Design review of a minibinder against a CENP-V/GFA domain-containing protein

The target was a CENP-V/GFA domain-containing protein from Dothideomycetes.

Target sequence: MTEDTRITRSVRCNCGKVSFTVTGIDRLAVHCYCVNCQRTTGSAFAHNHRFSEASIIFDRGEEFVKQYADGDTDSKRLMLRHFCVNCGSPLFLKSTAVADFVAVHEGSTTEKSKSQPVLELFVHEKHPWIGDVKGDYRGPPPFPWDPQPCSSA

Starting binder sequence: GLSYEEAAEMATRIEKYQYKSSSEHIKEALKILKKFKKYIKKNMKNKKDKKKIEKEIDYLMAMLYQ

The two are predicted to dock like this:
Amino acid sequence: MTEDTRITRSVRCNCGKVSFTVTGIDRLAVHCYCVNCQRTTGSAFAHNHRFSEASIIFDRGEEFVKQYADGDTDSKRLMLRHFCVNCGSPLFLKSTAVADFVAVHEGSTTEKSKSQPVLELFVHEKHPWIGDVKGDYRGPPPFPWDPQPCSSA
Amino acid sequence: GLSYEEAAEMATRIEKYQYKSSSEHIKEALKILKKFKKYIKKNMKNKKDKKKIEKEIDYLMAMLYQ
């Protein structure tokens, strides 16, 4: 909110048939250790860079992108995983809950970010030999929010 | 009422609340976000500002399920 920065990132698949850019508010990068992210990437975690108010512009190969709806079909919260049908490269995710939220897989970016991931998700699925993410984000103090009526109430 | 600047600062604090998570931390983060959404509905009067903060809450919820 108060320190929003808009950036553009470029993504391509391994075979080169798919190429696109994502532009949006930079929501920084994370490691996700959930089992589905591990399966999707064939790796110990997904390294995702997230965007809000995002737009995707394909340079080529939108027709090679296929979507997999990952999650409970009775839920309104599905992860829409996108990959290249020719080479299998995982490329980006969207959410059914918020249409202009996009996460790209950092492994498929053409110019690597110099910023470290700022947090780790689903750490109970993390292999014990993987070290901690170290970044500027240390985690906040205990959440101090106390909902009270404002003076106008 | 609650100003846009006050609500935006609260949303920023919730975003920075995220750290190494487990299933319990994700459930607690969702409870905080739902409670915040109710608080915003009750205490913000400006419709445009309220919608903007509610959209931010939706982003914060989506960010828990990378």

All structures and outcomes here are in silico predictions from a model, and none was measured.

The first variant put lysine in place of the binder's Tyr59 and was predicted to bind far more weakly than the starting design. From the third helix, the tyrosine had rested against the target's Ser52, Val98, Asp100 and Phe101, with hydrogen bonds to Asp100 and the backbone of Glu53. With lysine, the model could not place the binder reliably. A positive charge might seem to suit Asp100, but a thin, flexible chain probably could not replace a ring that offered both a broad face and a hydroxyl.

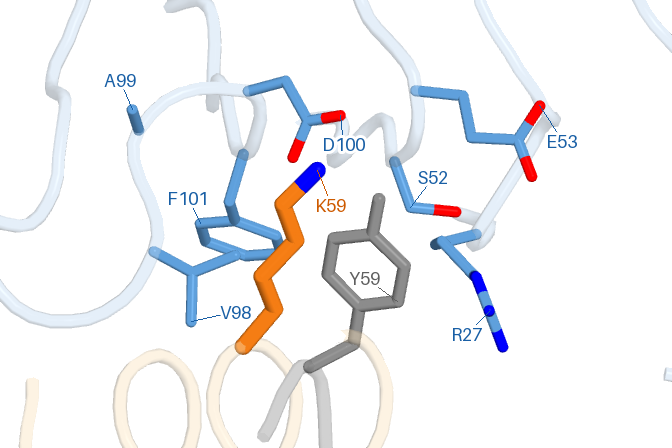
Lysine in place of Tyr59, laid onto the earlier pose near the target's Ser52, Glu53, Val98, Asp100 and Phe101, with the old side chain gray, the new one orange and target residues blue. Dashes in these pictures mark polar contacts in a single prediction; the text follows the consensus of the predictions, so the two can differ.

Leucine in place of Tyr4, in the binder's first helix, left the modelled interaction essentially unchanged. The tyrosine had leaned on the target's Met1, whereas leucine found no lasting partner. Elsewhere, the binder's Met10 and Arg13 picked up the target's Pro144 and Pro141. Either the lost contact was worth little or these gains offset it. The starting design remained the running best.

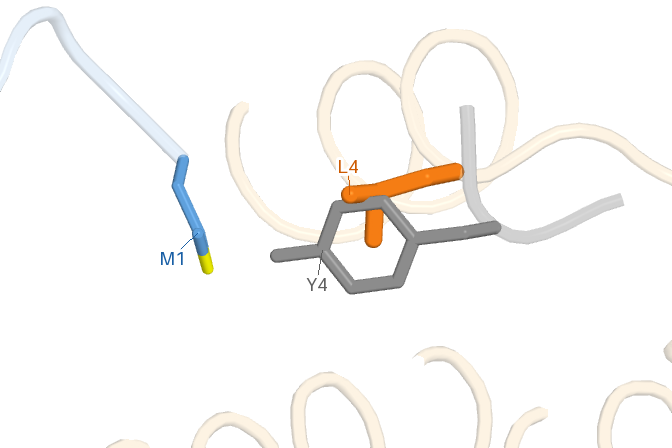
Leucine in place of Tyr4, shown with the target's Met1.

With leucine in place of Lys16, also in the first helix, the design was expected to be a weaker binder, and the mutation was dropped. The lysine had lain against the target's Tyr137. Its long, unbranched chain can follow an aromatic ring while leaving the charge in water, which a shorter, branched leucine may have been unable to imitate. No dependable pose emerged to test that reading.

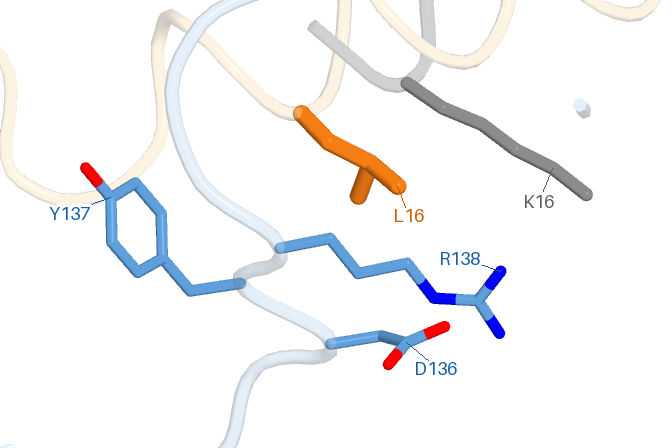
Leucine in place of Lys16, with the target's Asp136, Tyr137 and Arg138.

The next variant combined tyrosine in place of Thr12 with glutamate in place of Tyr59, and was computed to be strongly unfavorable. The binder's Thr12 had only grazed the target's Met1 and Thr2, and the variant's own pose was too uncertain to read. Glutamate removed the ring at position 59 and would have brought a negative charge near the target's Asp100. Given the lysine result, this was the likelier cause, though the two mutations were not separated. Neither was kept.

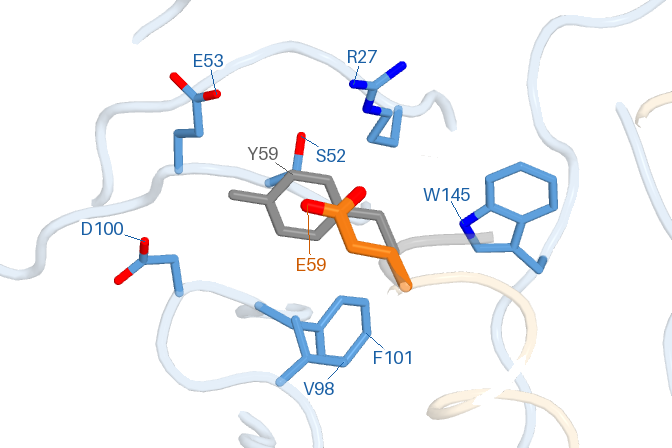
Glutamate in place of Tyr59, with the target's Arg27, Ser52, Glu53, Val98, Asp100 and Phe101.

Alanine in place of Leu2, together with threonine in place of Ile14, was far inferior by the score and was discarded. The binder's Leu2 had no regular target partner, and Ile14 only brushed the target's Phe143, so the old contacts did not explain why the model lost confidence in the pose. Both mutations shrank hydrophobic side chains that may have supported the binder's own fold.

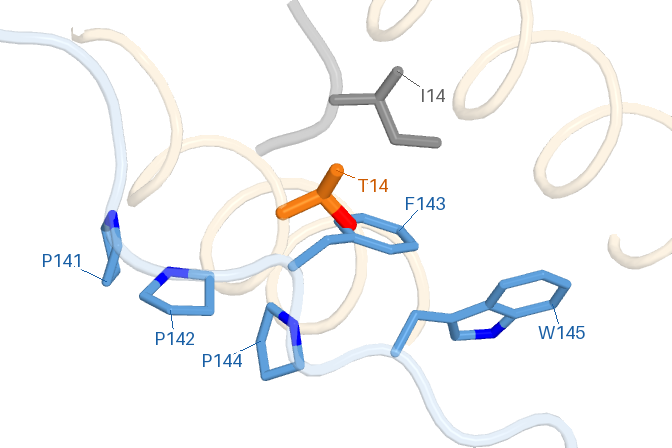
Threonine in place of Ile14, laid onto the earlier pose beside the target's Pro141 to Trp145.

When methionine was put in place of Gln18, in the loop after the binder's first helix, the modelled interaction got weaker. Glutamine had sat against the target's Leu119, while methionine made only glancing contact with Leu119 and Glu120. The binder's Ala62 gained contact with the target's Val98, without making up the difference. A more hydrophobic side chain apparently did not guarantee a closer fit beside a leucine, and Gln18 stayed.

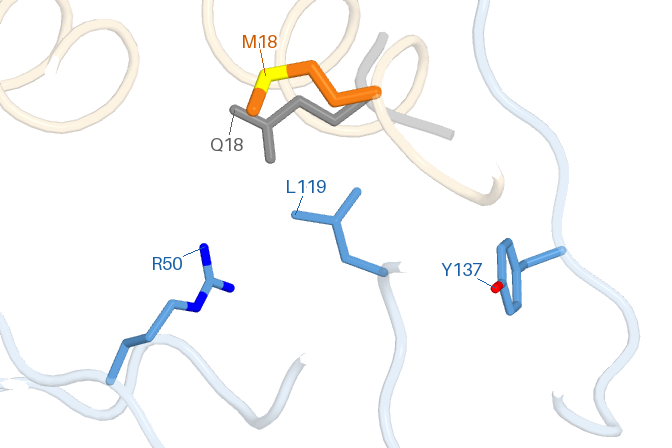
Methionine in place of Gln18, with the target's Arg50, Leu119 and Tyr137.

Valine in place of Ala62, in the third helix, was predicted to bind more tightly. Alanine had scarcely reached the target's Ser95, Val98 and Phe101, and valine settled against all of them. Its extra methyl groups probably filled a small, largely nonpolar gap one helical turn from the binder's Tyr59. The binder's Tyr19 and Tyr65 also gained contact with the target's Tyr137 and Phe122, respectively, and its Gln66 traded packing against the target's Arg50 for a backbone hydrogen bond. This variant became the running best.

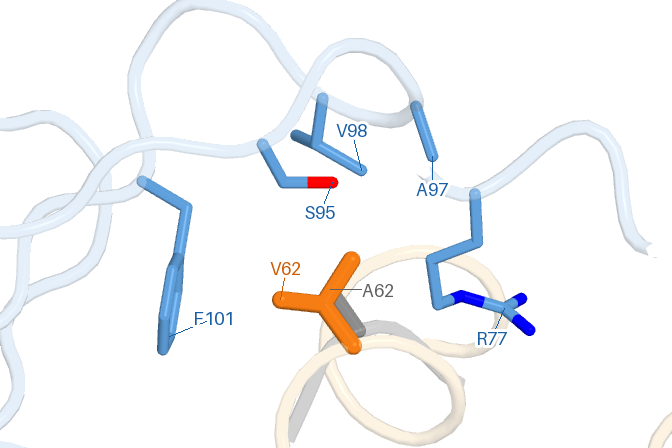
Valine in place of Ala62, with the target's Arg77, Ser95, Ala97, Val98 and Phe101.

On that background, methionine in place of Ser21 was computed to be favorable. This binder loop position formed backbone-to-backbone hydrogen bonds with the target's Glu120, Phe122 and Val123. Methionine preserved them and added side-chain contact with the target's Leu121, plausibly burying nonpolar surface beside an existing anchor. Nearby, the binder's Ser23 met the target's Phe122 and its Tyr19 bonded to the backbone of the target's Gly135, although Lys20 left the target's Val123 and Gln66 lost its new hydrogen bond. Met21 joined Val62 in the running best.

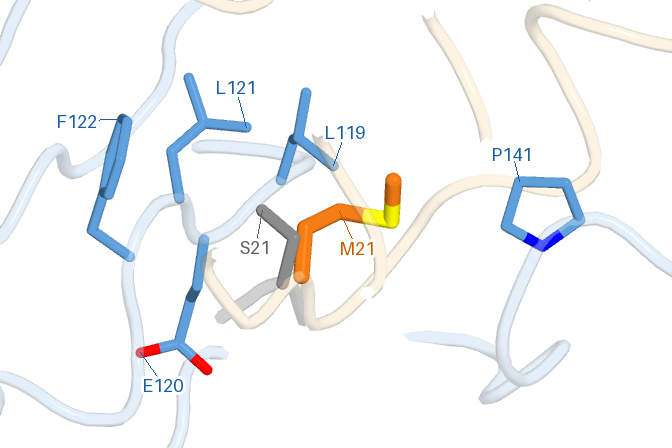
Methionine in place of Ser21, with the target's Leu119, Glu120, Leu121 and Phe122.

Histidine in place of Tyr19, in the same loop, was expected to be a much weaker binder. The tyrosine had lain against the target's Gly135 and hydrogen-bonded to the backbone of Val133 and Gly135. Histidine retained only the main-chain link to the target's Glu120, and the binder shifted, bringing its Lys34 near the like charge of the target's Arg77. The smaller ring probably could not reach the surface that tyrosine had covered. Tyr19 was retained.

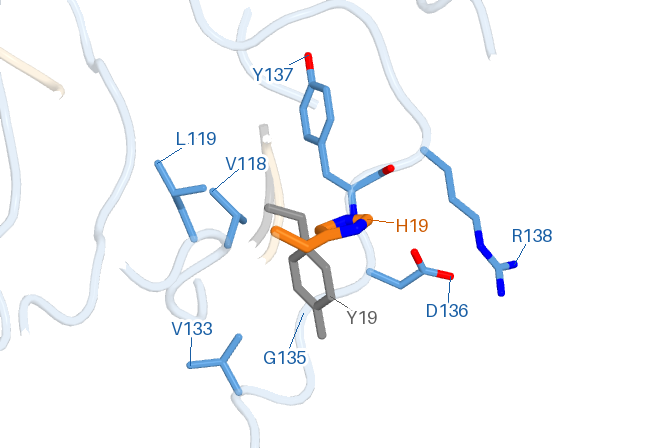
Histidine in place of Tyr19, with the target's Val133, Gly135, Asp136, Tyr137 and Arg138.

A variant with aspartate in place of Ser22 and arginine in place of His25 was superior by the score. Serine had been at the fringe of the target's Val123 and His124, and aspartate made firmer contact with His124. Position 25 had no consistent target contact before or after. Aspartate just ahead of a helix can cap it, so the pair may also have steadied the binder's second helix, but neither mutation could be credited alone. The binder's Tyr19 gave up its hydrogen bonds to the target's Val133 and Gly135 and gained contact with Arg138, suggesting that those particular bonds were dispensable. Both mutations entered the running best.

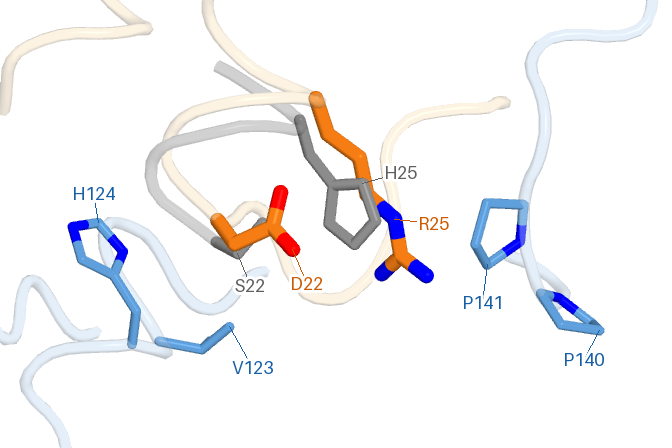
Aspartate in place of Ser22 and arginine in place of His25, with the target's Val123, His124, Pro140 and Pro141.

Proline in place of Gln18, paired with isoleucine in place of Lys42, made the modelled interaction much weaker. Proline touched the target's Val118 and Tyr137 instead of Leu119, while position 42 stayed off the interface. The binder's Tyr19 lost the target's Asp136, and its Lys20 lost a salt bridge to the target's Glu120. Proline's rigid backbone may have distorted the loop, although a cost from isoleucine could not be excluded. Like methionine, proline had loosened the hold on Leu119, and the pair was set aside.

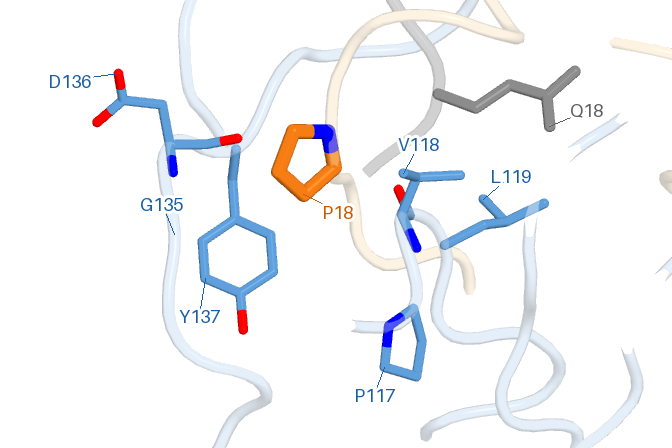
Proline in place of Gln18, with the old binder laid onto the new pose near the target's Val118, Leu119 and Tyr137.

Serine in place of Met21, restoring the starting residue, was predicted to bind far more weakly than the running best. The backbone hydrogen bonds to the target's Glu120, Phe122 and Val123 survived, but the contact with Leu121 disappeared, and the binder's Tyr19 let go of the target's Arg138. This single reversal supported the inference that the methionine side chain contributed something beyond the backbone pairing. Met21 stayed.

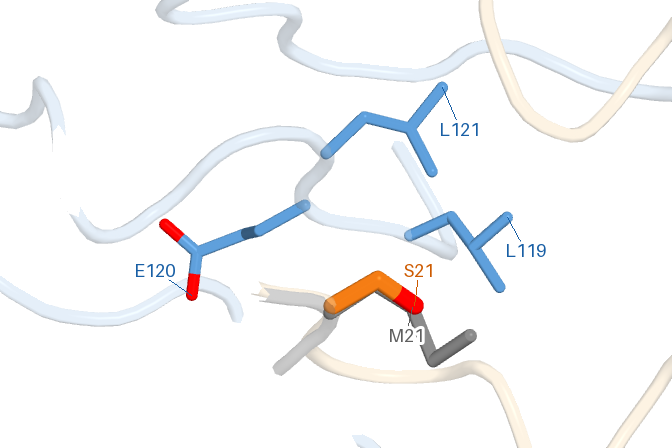
Serine in place of Met21, with the target's Leu119, Glu120 and Leu121.

Alanine in place of Met10, with glutamine in place of Tyr19, was computed to be highly unfavorable and was not adopted. The binder moved, and alanine met the target's Trp145, which methionine had only skimmed. Glutamine formed hydrogen bonds to the backbone of the target's Glu120 and Tyr137 but lacked the tyrosine's packing against Asp136 and Arg138. The alanine's share was unknown, yet the resemblance to the histidine variant suggested that position 19 needed a large aromatic ring to hold the pose.

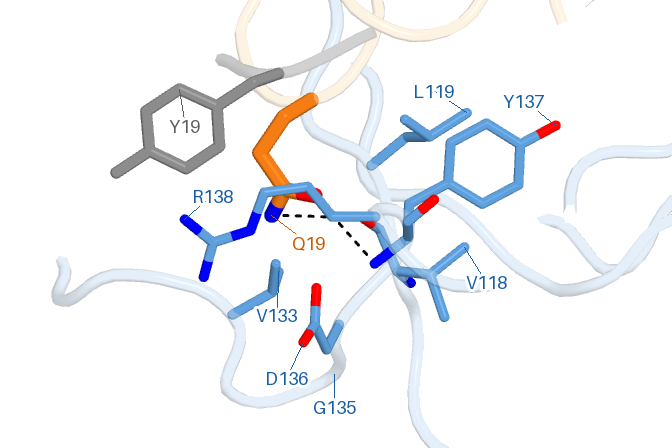
Glutamine in place of Tyr19, with the target's Gly135, Asp136, Tyr137 and Arg138.

Tryptophan in place of Val62 was far inferior by the score. It kept valine's partners on the target, Ser95, Val98 and Phe101, reached further to Arg77, Leu78, Met79 and Ala97, and hydrogen-bonded to Ser95. However, the binder's Tyr19 lost the target's Asp136, and its Ile32 lost the target's Phe143. The bulky ring may have propped the binder away from other parts of the surface. Alanine thus seemed too small for this site and tryptophan too large, and valine remained.

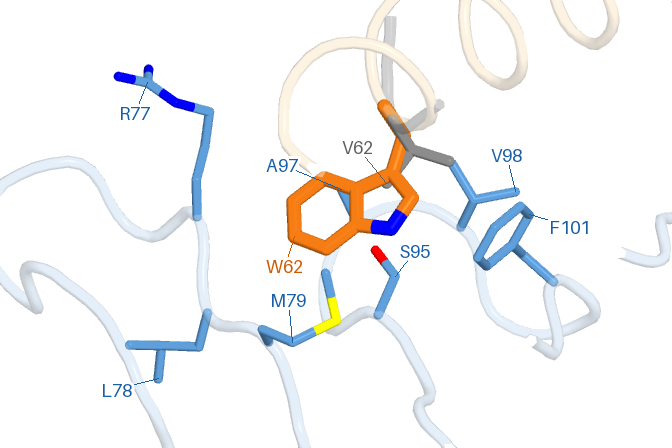
Tryptophan in place of Val62, with the target's Arg77, Leu78, Met79, Ser95, Ala97, Val98 and Phe101.

With lysine in place of Glu15 and arginine in place of Lys42, the design was expected to be a far weaker binder. The glutamate had formed a salt bridge with the target's Arg27, whereas lysine only came within light contact of the target's Asp146. The pose shifted, pulling the binder's Tyr4 and Ala8 off the target's Met1. Since position 42 kept its charge and still had no stable target partner, the charge reversal at position 15 was the more plausible cause, though it was not tested alone. Both were rejected.

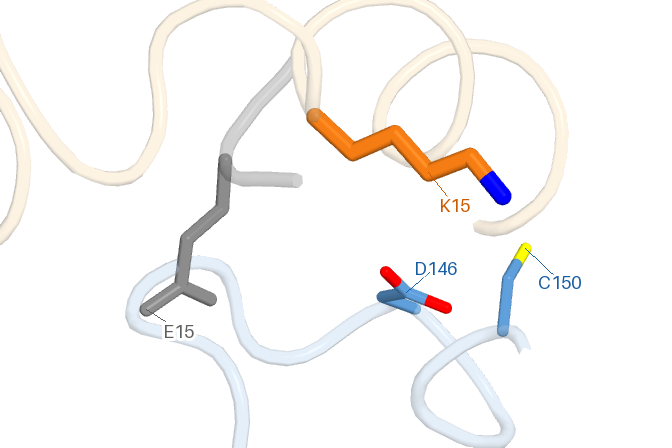
Lysine in place of Glu15, with the old binder laid onto the new pose near the target's Asp146 and Cys150.

Isoleucine in place of Met63, in the third helix, was predicted to bind much more weakly and was not kept. Methionine had spanned the target's Arg27, Arg50 and Phe101. Isoleucine held Arg50 and Phe101 and added Leu121, but no longer reached Arg27. The binder also lost its first-helix contacts with the target's Met1 and the salt bridge from its Lys20 to the target's Glu120. Branching close to the backbone may have fitted poorly where a long, flexible chain had lain along the arginines.

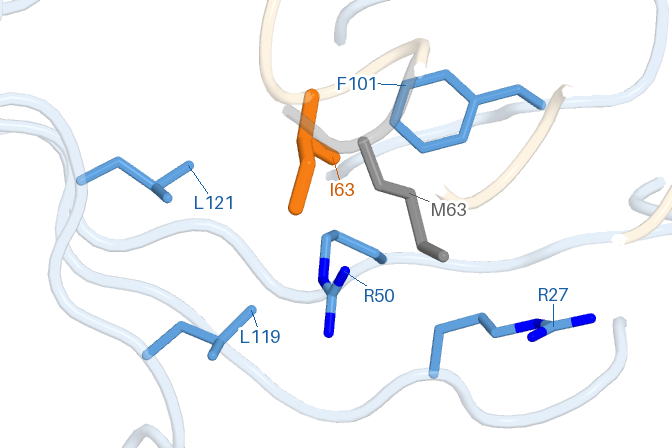
Isoleucine in place of Met63, with the target's Arg27, Arg50, Phe101, Leu119 and Leu121.

The best design overall carried Met21, Asp22, Arg25 and Val62. It was predicted to bind far more tightly than the starting design, with a confidently modelled interface.

Final binder sequence: GLSYEEAAEMATRIEKYQYKMDSERIKEALKILKKFKKYIKKNMKNKKDKKKIEKEIDYLMVMLYQ

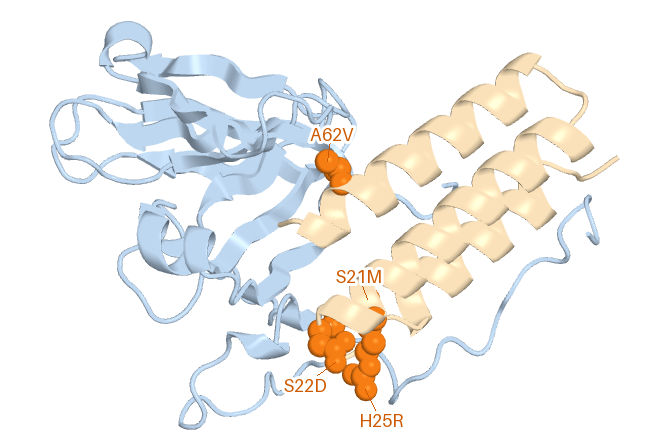
The whole final complex, with the target pale blue, the binder pale orange and the side chains that differ from the start as orange spheres.

The predictions favored a binder that gripped this target in two main places. On the binder's third helix, they favored tyrosine at 59 for packing and hydrogen bonding around the target's Asp100 and Phe101, a small branched hydrophobe at 62 against Ser95, Val98 and Phe101, and flexible methionine at 63 across Arg27, Arg50 and Phe101. In the loop after the first helix, they favored backbone pairing with the target's Glu120, Phe122 and Val123, backed by methionine at 21 against Leu121, tyrosine at 19 against Asp136 and Arg138, and glutamine at 18 beside Leu119. Lysine at binder position 16 was preferred to leucine, while the support for an acidic residue at 15, facing the target's Arg27, and for Asp22 with Arg25 came only from paired mutations.

The predictions argued against charged replacements for Tyr59, smaller polar residues at 19, serine at 21, methionine or proline at 18, great bulk at 62 and isoleucine at 63. They also counseled care with Leu2 and Ile14 despite their scant target contact, whereas position 4 tolerated leucine. Added contacts tended to be favorable when they filled a small gap and left the loop and the third helix seated together.